The target is putative ComF operon protein 2 from Aneurinibacillus, possibly a single domain of it: MKMVNVLEEIAWEVLNEHWDHLDLLCKCEQCKGDVYALMMNALPPRYVTTDAGRVFIKVEFMNEQSLTNVLCQLAKAAEIVAVKPSHPLPNPDLPTVVE

The starting design is an 82-residue minibinder: SEEELSPEEIERLWRKFAPPMLKLLMAIIRRKRAAAADDDDDIEDIEITDDDLREIFRQLAEENGPEFREFWEAFMRRRRAQ

The site centres on a target helix carrying Leu67, Leu71, Cys72 and Ala75, with target Glu64 toward one end and target Lys76 and Glu79 toward the other. Binder helix 1 lies along this greasy strip, helix 2 reaches target Ile80, and helix 4 meets target Glu64. All structures and binding effects here are predictions, and none is an experimental finding.

Each trial edits the parent sequence, meaning the best design so far. Residues belong to the binder unless marked as the target's.

What happens with Glu11 to Asp, Pro19 to Leu, Leu22 to Ala and Ile29 to Met, all in helix 1?

Result: The variant is a poorer predicted binder and is dropped. Leu22 lies against target His18, Leu22, Leu71, Leu74 and Ala75, whereas alanine reaches only target Leu71, probably leaving a hollow. Asp11 only grazes target Met62 and Met29 loses target Ala75, so the cost may be shared.

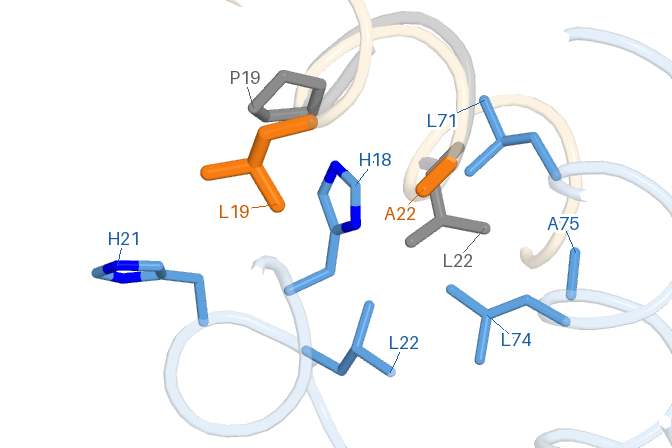
Leu22 to Ala and Pro19 to Leu near target His18, His21 and Leu71, with old side chains gray, new ones orange and target residues blue. The close-ups each come from a single predicted structure, whose polar contacts are dashed; the description keeps to bonds found in a majority of the models.

How do Arg15 to Leu, Ala18 to Glu, Leu22 to Tyr and Glu44 to Pro fare?

Result: The design is far inferior by the score and is discarded. It cannot be placed reliably, so its contacts are unknown. Plausible problems include a charge beside hydrophobic target Leu71, crowding by tyrosine, and removal of Arg15's salt bridge to target Glu17.

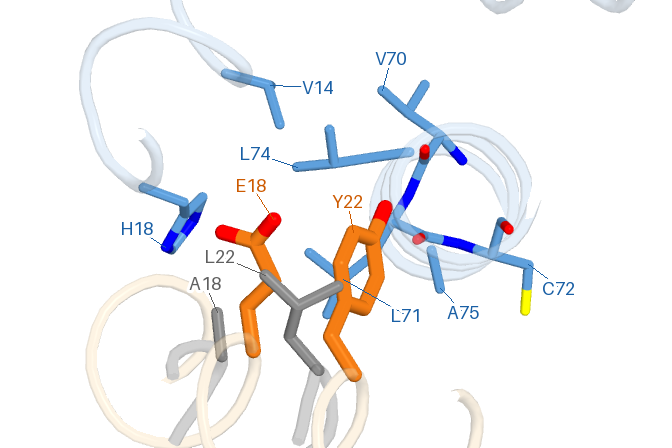
Leu22 to Tyr and Ala18 to Glu, overlaid on the earlier pose near target His18, Leu71 and Leu74.

What follows from Met21 to Gln, Leu25 to Met, Ile43 to Gln and Gln82 to Val?

Result: The modelled interface deteriorates, and the parent sequence stays. Positions 21 and 25 keep their partners. In helix 2, polar Gln43 gives up isoleucine's packing against target Glu79, Ile80 and Val83, while Val82 cannot make glutamine's hydrogen bond to target Gln65.

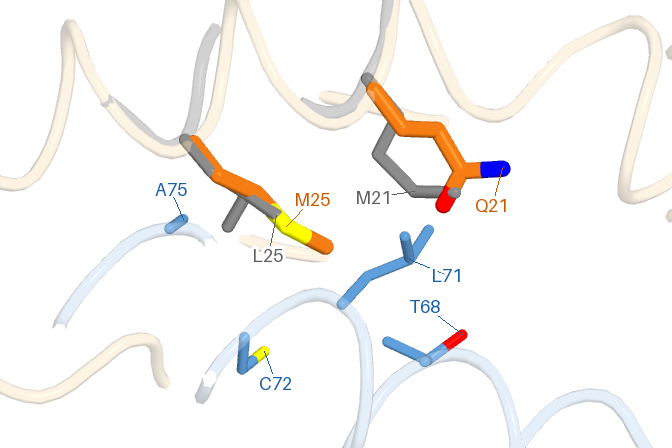
Leu25 to Met and Met21 to Gln beside target Leu71, Cys72 and Ala75.

What about Met21 to Pro with Ala74 to Glu?

Result: This is expected to be a much weaker binder and is rejected. Position 21 loses target Leu71, and Glu74 scarcely reaches the like-charged target Glu64. Glu11 and Pro19 also lose their contacts, suggesting that the new proline distorts helix 1.

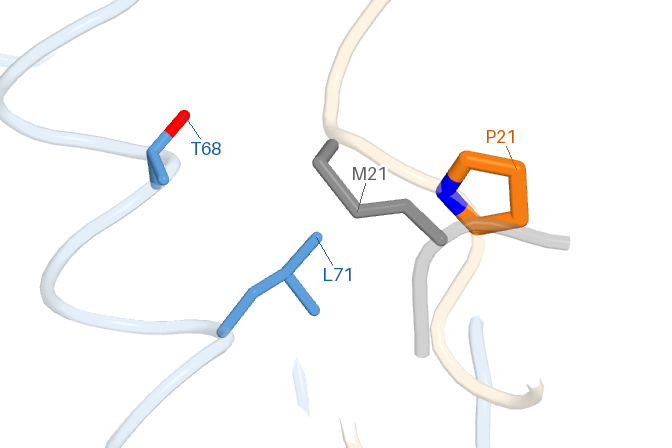
Met21 to Pro near target Thr68 and Leu71.

What do Asp40 to Ala in helix 2 and Phe75 to Leu in helix 4 do?

Result: The design is a far better predicted binder and becomes the parent sequence. Phe75 rests on target Glu64, Gln65 and Thr68; leucine instead meets target Asn63, Glu64 and Leu67, with a hydrogen bond between its backbone and that of target Glu64. Trp72 and Met76 replace Phe71 and Ala74 against that glutamate, suggesting that helix 4 reseats. Ala40 only brushes target Val83 and Lys84, though neither edit is tested alone.

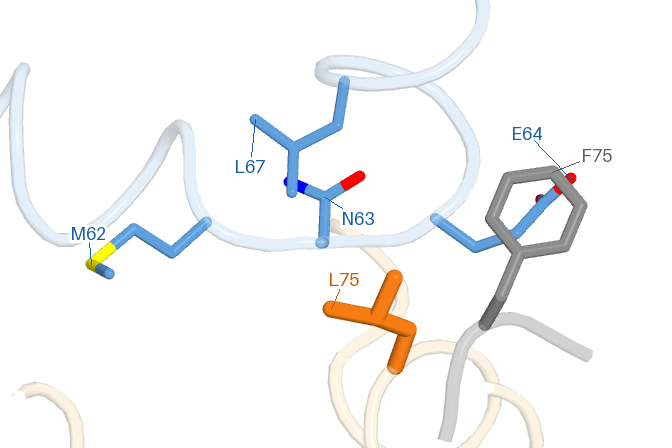
Phe75 to Leu near target Asn63, Glu64 and Leu67, with the old binder overlaid on the new pose.

How does the design respond to Trp14 to Lys and Ile29 to Val?

Result: The modelled interface deteriorates sharply, and neither edit is kept. Lys14 retains target Leu67 but loses target Leu71, and the shorter Val29 loses target Ala75. A slender, charged lysine probably covers the leucines poorly compared with a broad aromatic ring.

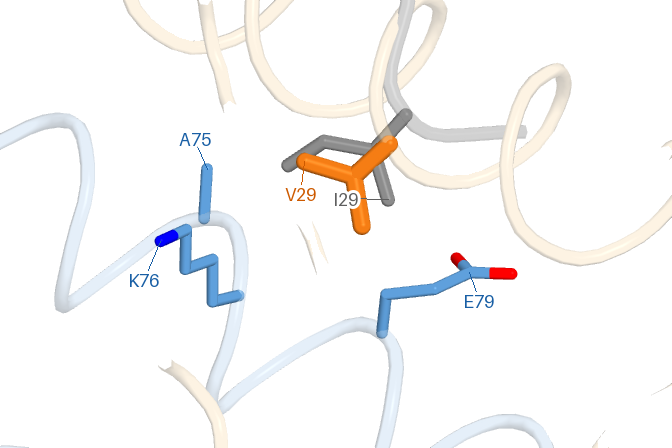
Ile29 to Val beside target Ala75, Lys76 and Glu79.

What comes of Leu22 to Phe, Met26 to Lys, Ile29 to Val and Asp41 to Gln?

Result: The variant is inferior by the score and is set aside. Phe22 adds target Leu71, but Lys26 trades packing on target Ala75 and Ala78 for polar bonds to target His21 and Asp23. Val29 also leaves target Ala75, and Gln41 loses a salt bridge to target Lys84. The new contacts apparently fail to repay these losses.

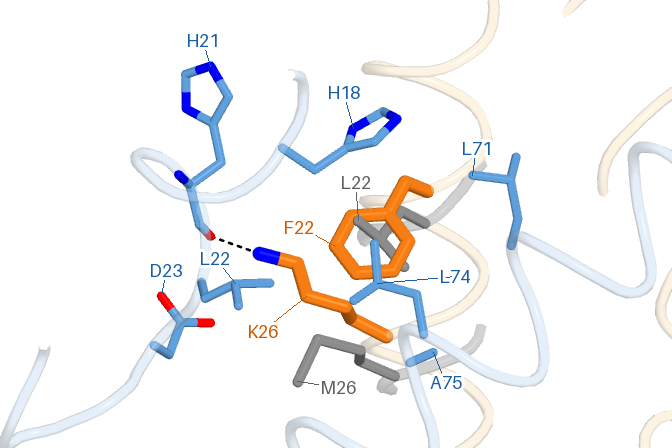
Leu22 to Phe and Met26 to Lys near target His18, His21, Asp23 and Ala75.

What is the effect of Ile46 to Val in a loop and Leu53 to Phe in helix 3?

Result: A weaker binder is expected, so the parent sequence stands. Phe53 keeps target Thr68 and adds target Cys72, while Val46 preserves its backbone hydrogen bond to target Lys76. Glu44 loses its own bond to that lysine, perhaps because the neighbouring chain shifts.

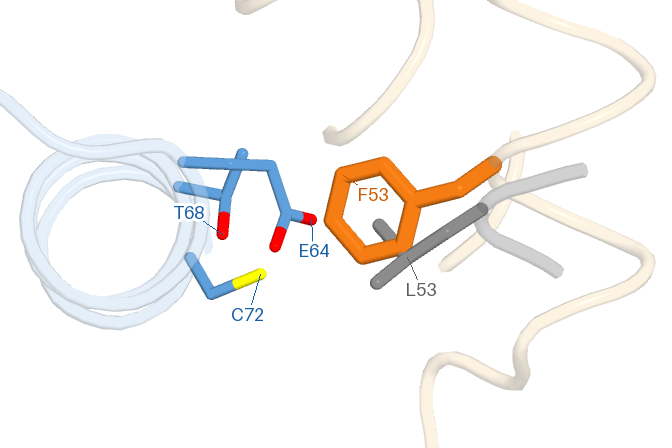
Leu53 to Phe near target Glu64, Thr68 and Cys72.

What if Ser1 to Asn accompanies Ile29 to Val?

Result: The pair gives a poorer predicted binder and is dropped. Position 1 has no stable contact either way. Val29 keeps target Glu79 but loses target Ala75 and Lys76, and Glu44's backbone bond to that lysine disappears, which may explain the decline.

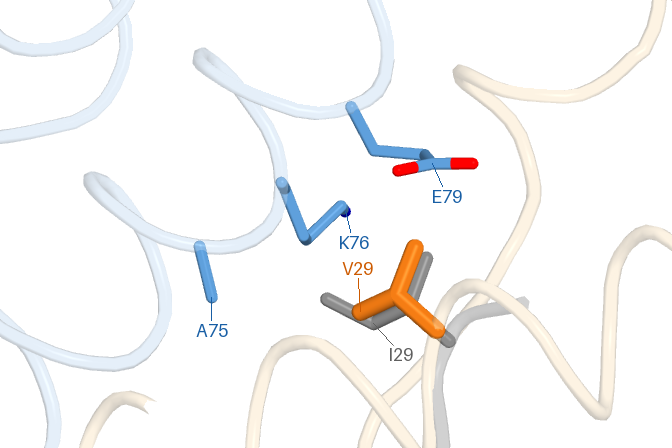
Ile29 to Val with target Ala75, Lys76 and Glu79.

Where do Met26 to Leu, Glu44 to Met, Met76 to Arg and Arg79 to Gln lead?

Result: The modelled interface improves, and all four edits enter the parent sequence. In helix 4, Arg76 adds a salt bridge to target Glu64. Gln79 settles against target Asn63, which arginine only skims, and hydrogen-bonds to target Gln65. Leu26 and Met44 retain target Ala75 and Ile80 respectively without gaining partners, so the polar additions are the likelier, though unproven, cause.

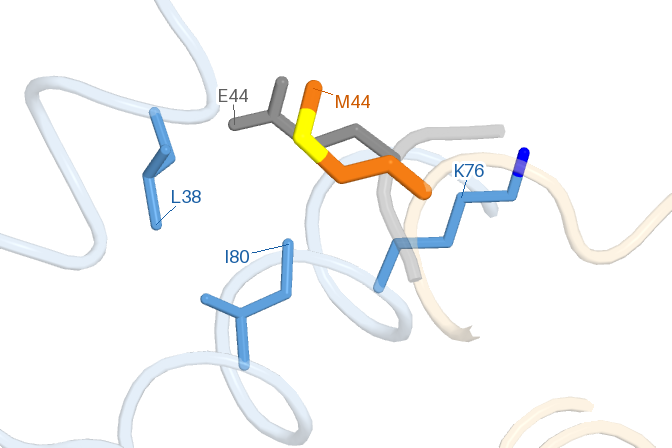
Glu44 to Met near target Leu38, Lys76 and Ile80.

How do Pro7 to Leu in helix 1 and Phe57 to Val in helix 3 turn out?

Result: The design is superior by the score, and both edits carry forward. Proline touches target Val59, while leucine also reaches target Met62, as Trp14 now does. Fuller cover of this hydrophobic patch is a plausible reason. Position 57 makes no lasting target contact, but could act indirectly.

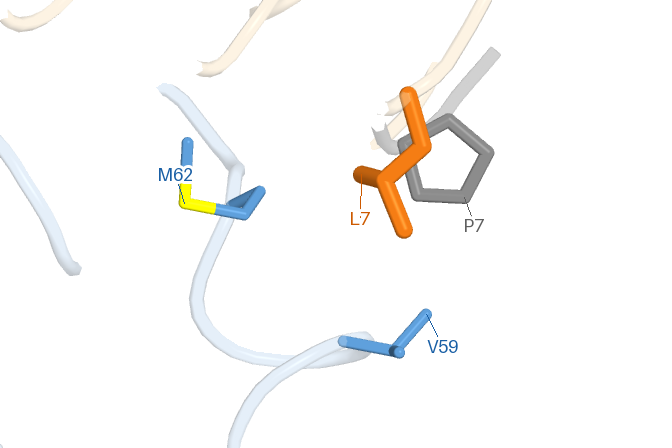
Pro7 to Leu beside target Val59 and Met62.

What happens with Leu22 to Ile, Asp41 to Tyr, Leu53 to Val and Leu75 to Glu?

Result: This is a far poorer predicted binder and is discarded. Glu75 loses leucine's close packing and backbone bond, and brings negative charge near target Glu64. Ile22 exchanges target Leu74 and Ala75 for target Leu71, Val53 leaves target Thr68, and Tyr41 finds no partner. Several losses probably add up.

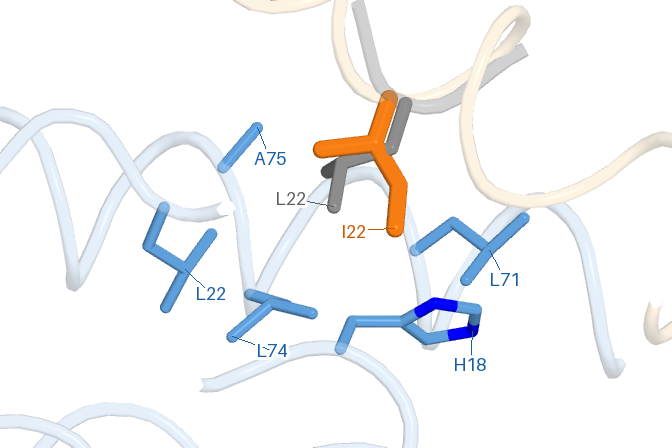
Leu22 to Ile among target His18, Leu71, Leu74 and Ala75.

What about Ala40 to Ser with Leu75 to Ile?

Result: Predicted binding is about unchanged, and the parent sequence stays. Isoleucine reproduces leucine's packing and backbone bond, suggesting that either aliphatic side chain fits. Ser40 loses target Lys84, and Trp72 its hydrogen bond to target Glu64, at little apparent cost.

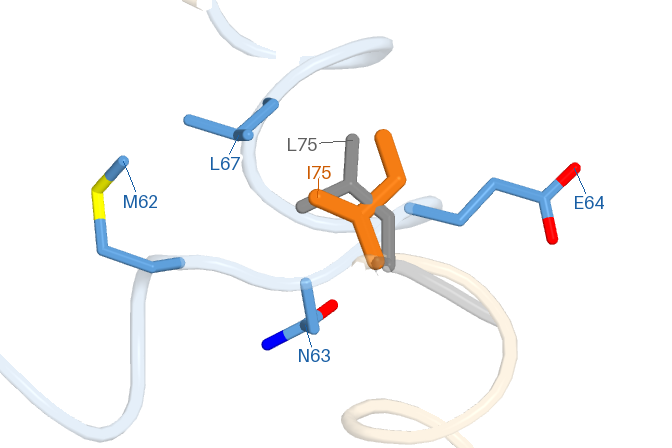
Leu75 to Ile near target Asn63, Glu64 and Leu67.

What do Leu25 to Ile and Trp72 to Arg bring?

Result: The modelled interface deteriorates, and neither edit is retained. Ile25 adds target Ala75, while Arg72 replaces tryptophan's packing and hydrogen bond at target Glu64 with a salt bridge. Leu75 loses its backbone bond, and Leu7 and Trp14 lose target Met62, so the ring may help seat this end of the binder.

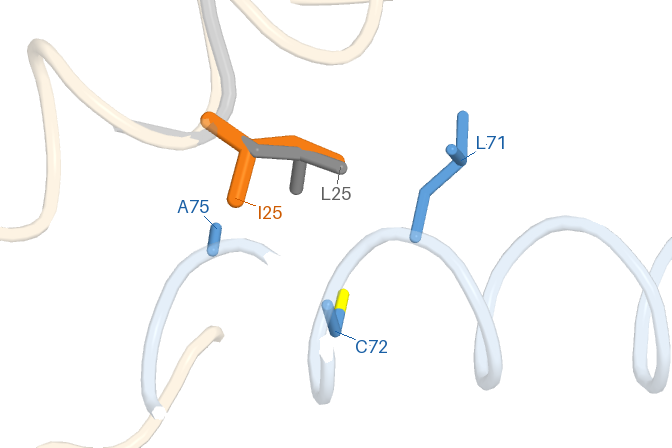
Leu25 to Ile beside target Leu71, Cys72 and Ala75.

How does Ile29 to Val fare alongside Asp50 to Gln?

Result: The variant is roughly level by the score and is not adopted. Valine again loses target Ala75 and Lys76, and position 50 stays off the interface. New packing by Arg33 on target Glu79 and Ile48 on target Lys76 may compensate, so valine's cost seems to depend on context.

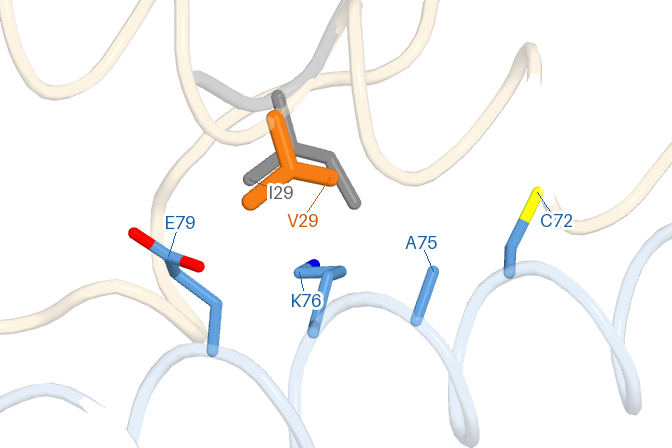
Ile29 to Val near target Cys72, Ala75, Lys76 and Glu79.

What follows from Leu7 to Ala, Arg33 to Ala, Ile43 to Leu and Gln82 to Tyr?

Result: The design is expected to be a weaker binder and is rejected. Ala7 loses target Met62, Ala33 cannot form the salt bridge to target Glu79, and Tyr82 gives up hydrogen bonds to target Glu60 and Asn63. Leu43 keeps target Ile80 but swaps target Lys76 and Glu79 for target Val83. Any of these could contribute.

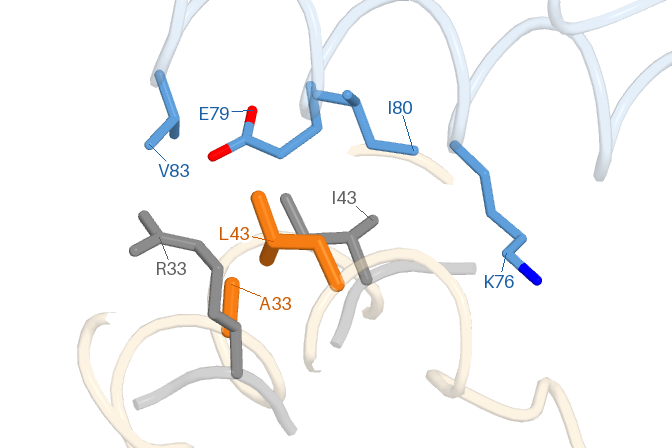
Ile43 to Leu and Arg33 to Ala near target Lys76, Glu79, Ile80 and Val83.

What is the effect of Arg33 to Lys with Leu75 to Phe?

Result: The pair is inferior by the score and is dropped. Lys33 keeps the charge but loses the salt bridge to target Glu79, perhaps for lack of reach. Phe75 holds leucine's contacts and adds target Met62, but Trp14 loses that methionine and Trp72 its hydrogen bond, so the ring may disturb its neighbours.

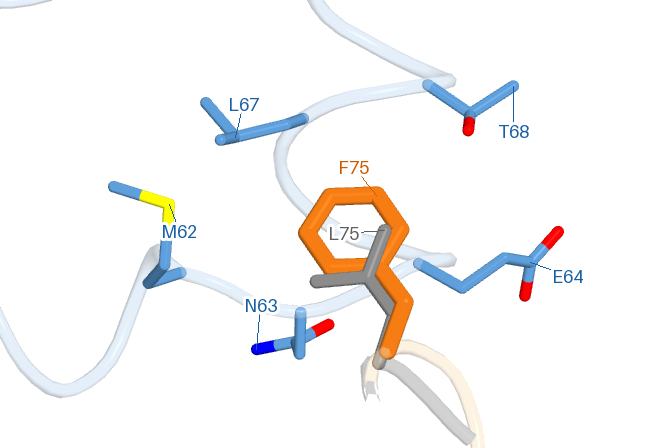
Leu75 to Phe beside target Met62, Asn63, Glu64 and Leu67.

What comes of Arg15 to Lys, Leu22 to Ile, Arg78 to Met and Gln79 to Lys?

Result: The modelled interface deteriorates greatly, and the parent sequence stands. Lys15 touches target Glu17 without the salt bridge, and Ile22 trades target Ala75 for target Leu71. Met78 cannot supply arginine's hydrogen bonds to the backbone of target Val59 and Met62, and Lys79 loses those to target Gln65. The combined polar losses probably matter.

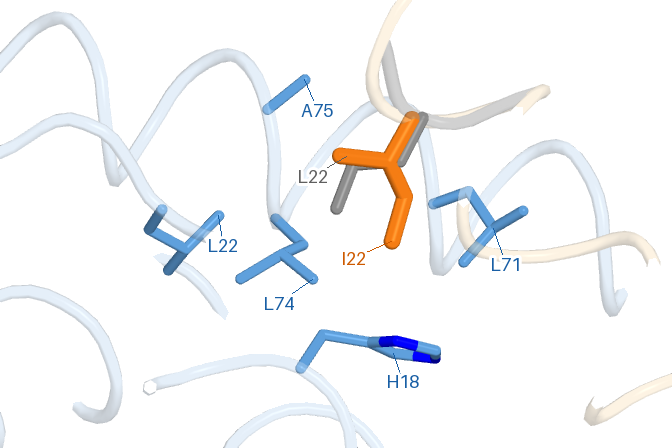
Leu22 to Ile near target His18, Leu71, Leu74 and Ala75.

The best design overall, a far better predicted binder than the start, has this sequence: SEEELSLEEIERLWRKFAPPMLKLLLAIIRRKRAAAADDADDIMDIEITDDDLREIVRQLAEENGPEFREFWEALRRRQRAQ

It carries Pro7 to Leu, Met26 to Leu, Asp40 to Ala, Glu44 to Met, Phe57 to Val, Phe75 to Leu, Met76 to Arg and Arg79 to Gln, and its interface is modelled with confidence.

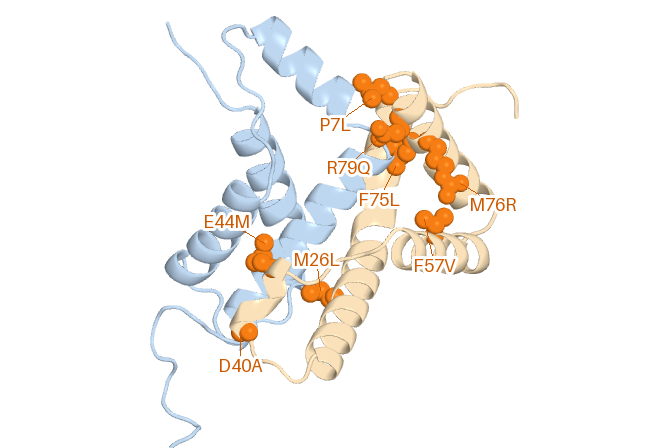
The final complex, with the target pale blue, the binder pale orange and side chains that differ from the start as orange spheres.

What does this target want from a binder?

The predictions favor a hydrophobic face on helix 1: Leu7 and Trp14 over target Val59, Met62 and Leu67, then Met21, Leu22, Leu25 and Ile29 along the stretch from target Leu71 to Lys76. Ile43 extends this cover to target Ile80. On helix 4, they favor leucine or isoleucine at 75, with Trp72 and Arg76 against target Glu64.

Around that core, they favor arginines at 15 and 33 for target Glu17 and Glu79, and hydrogen-bonding side chains, Arg78, Gln79 and Gln82, for target Val59 through Gln65.

Because edits come in groups, single-position preferences remain inferences. With that limit, the predictions argue against proline at 21, new charges at 14, 18 or 75, reshaping Leu22, and substituting lysine for the salt-bridging arginines.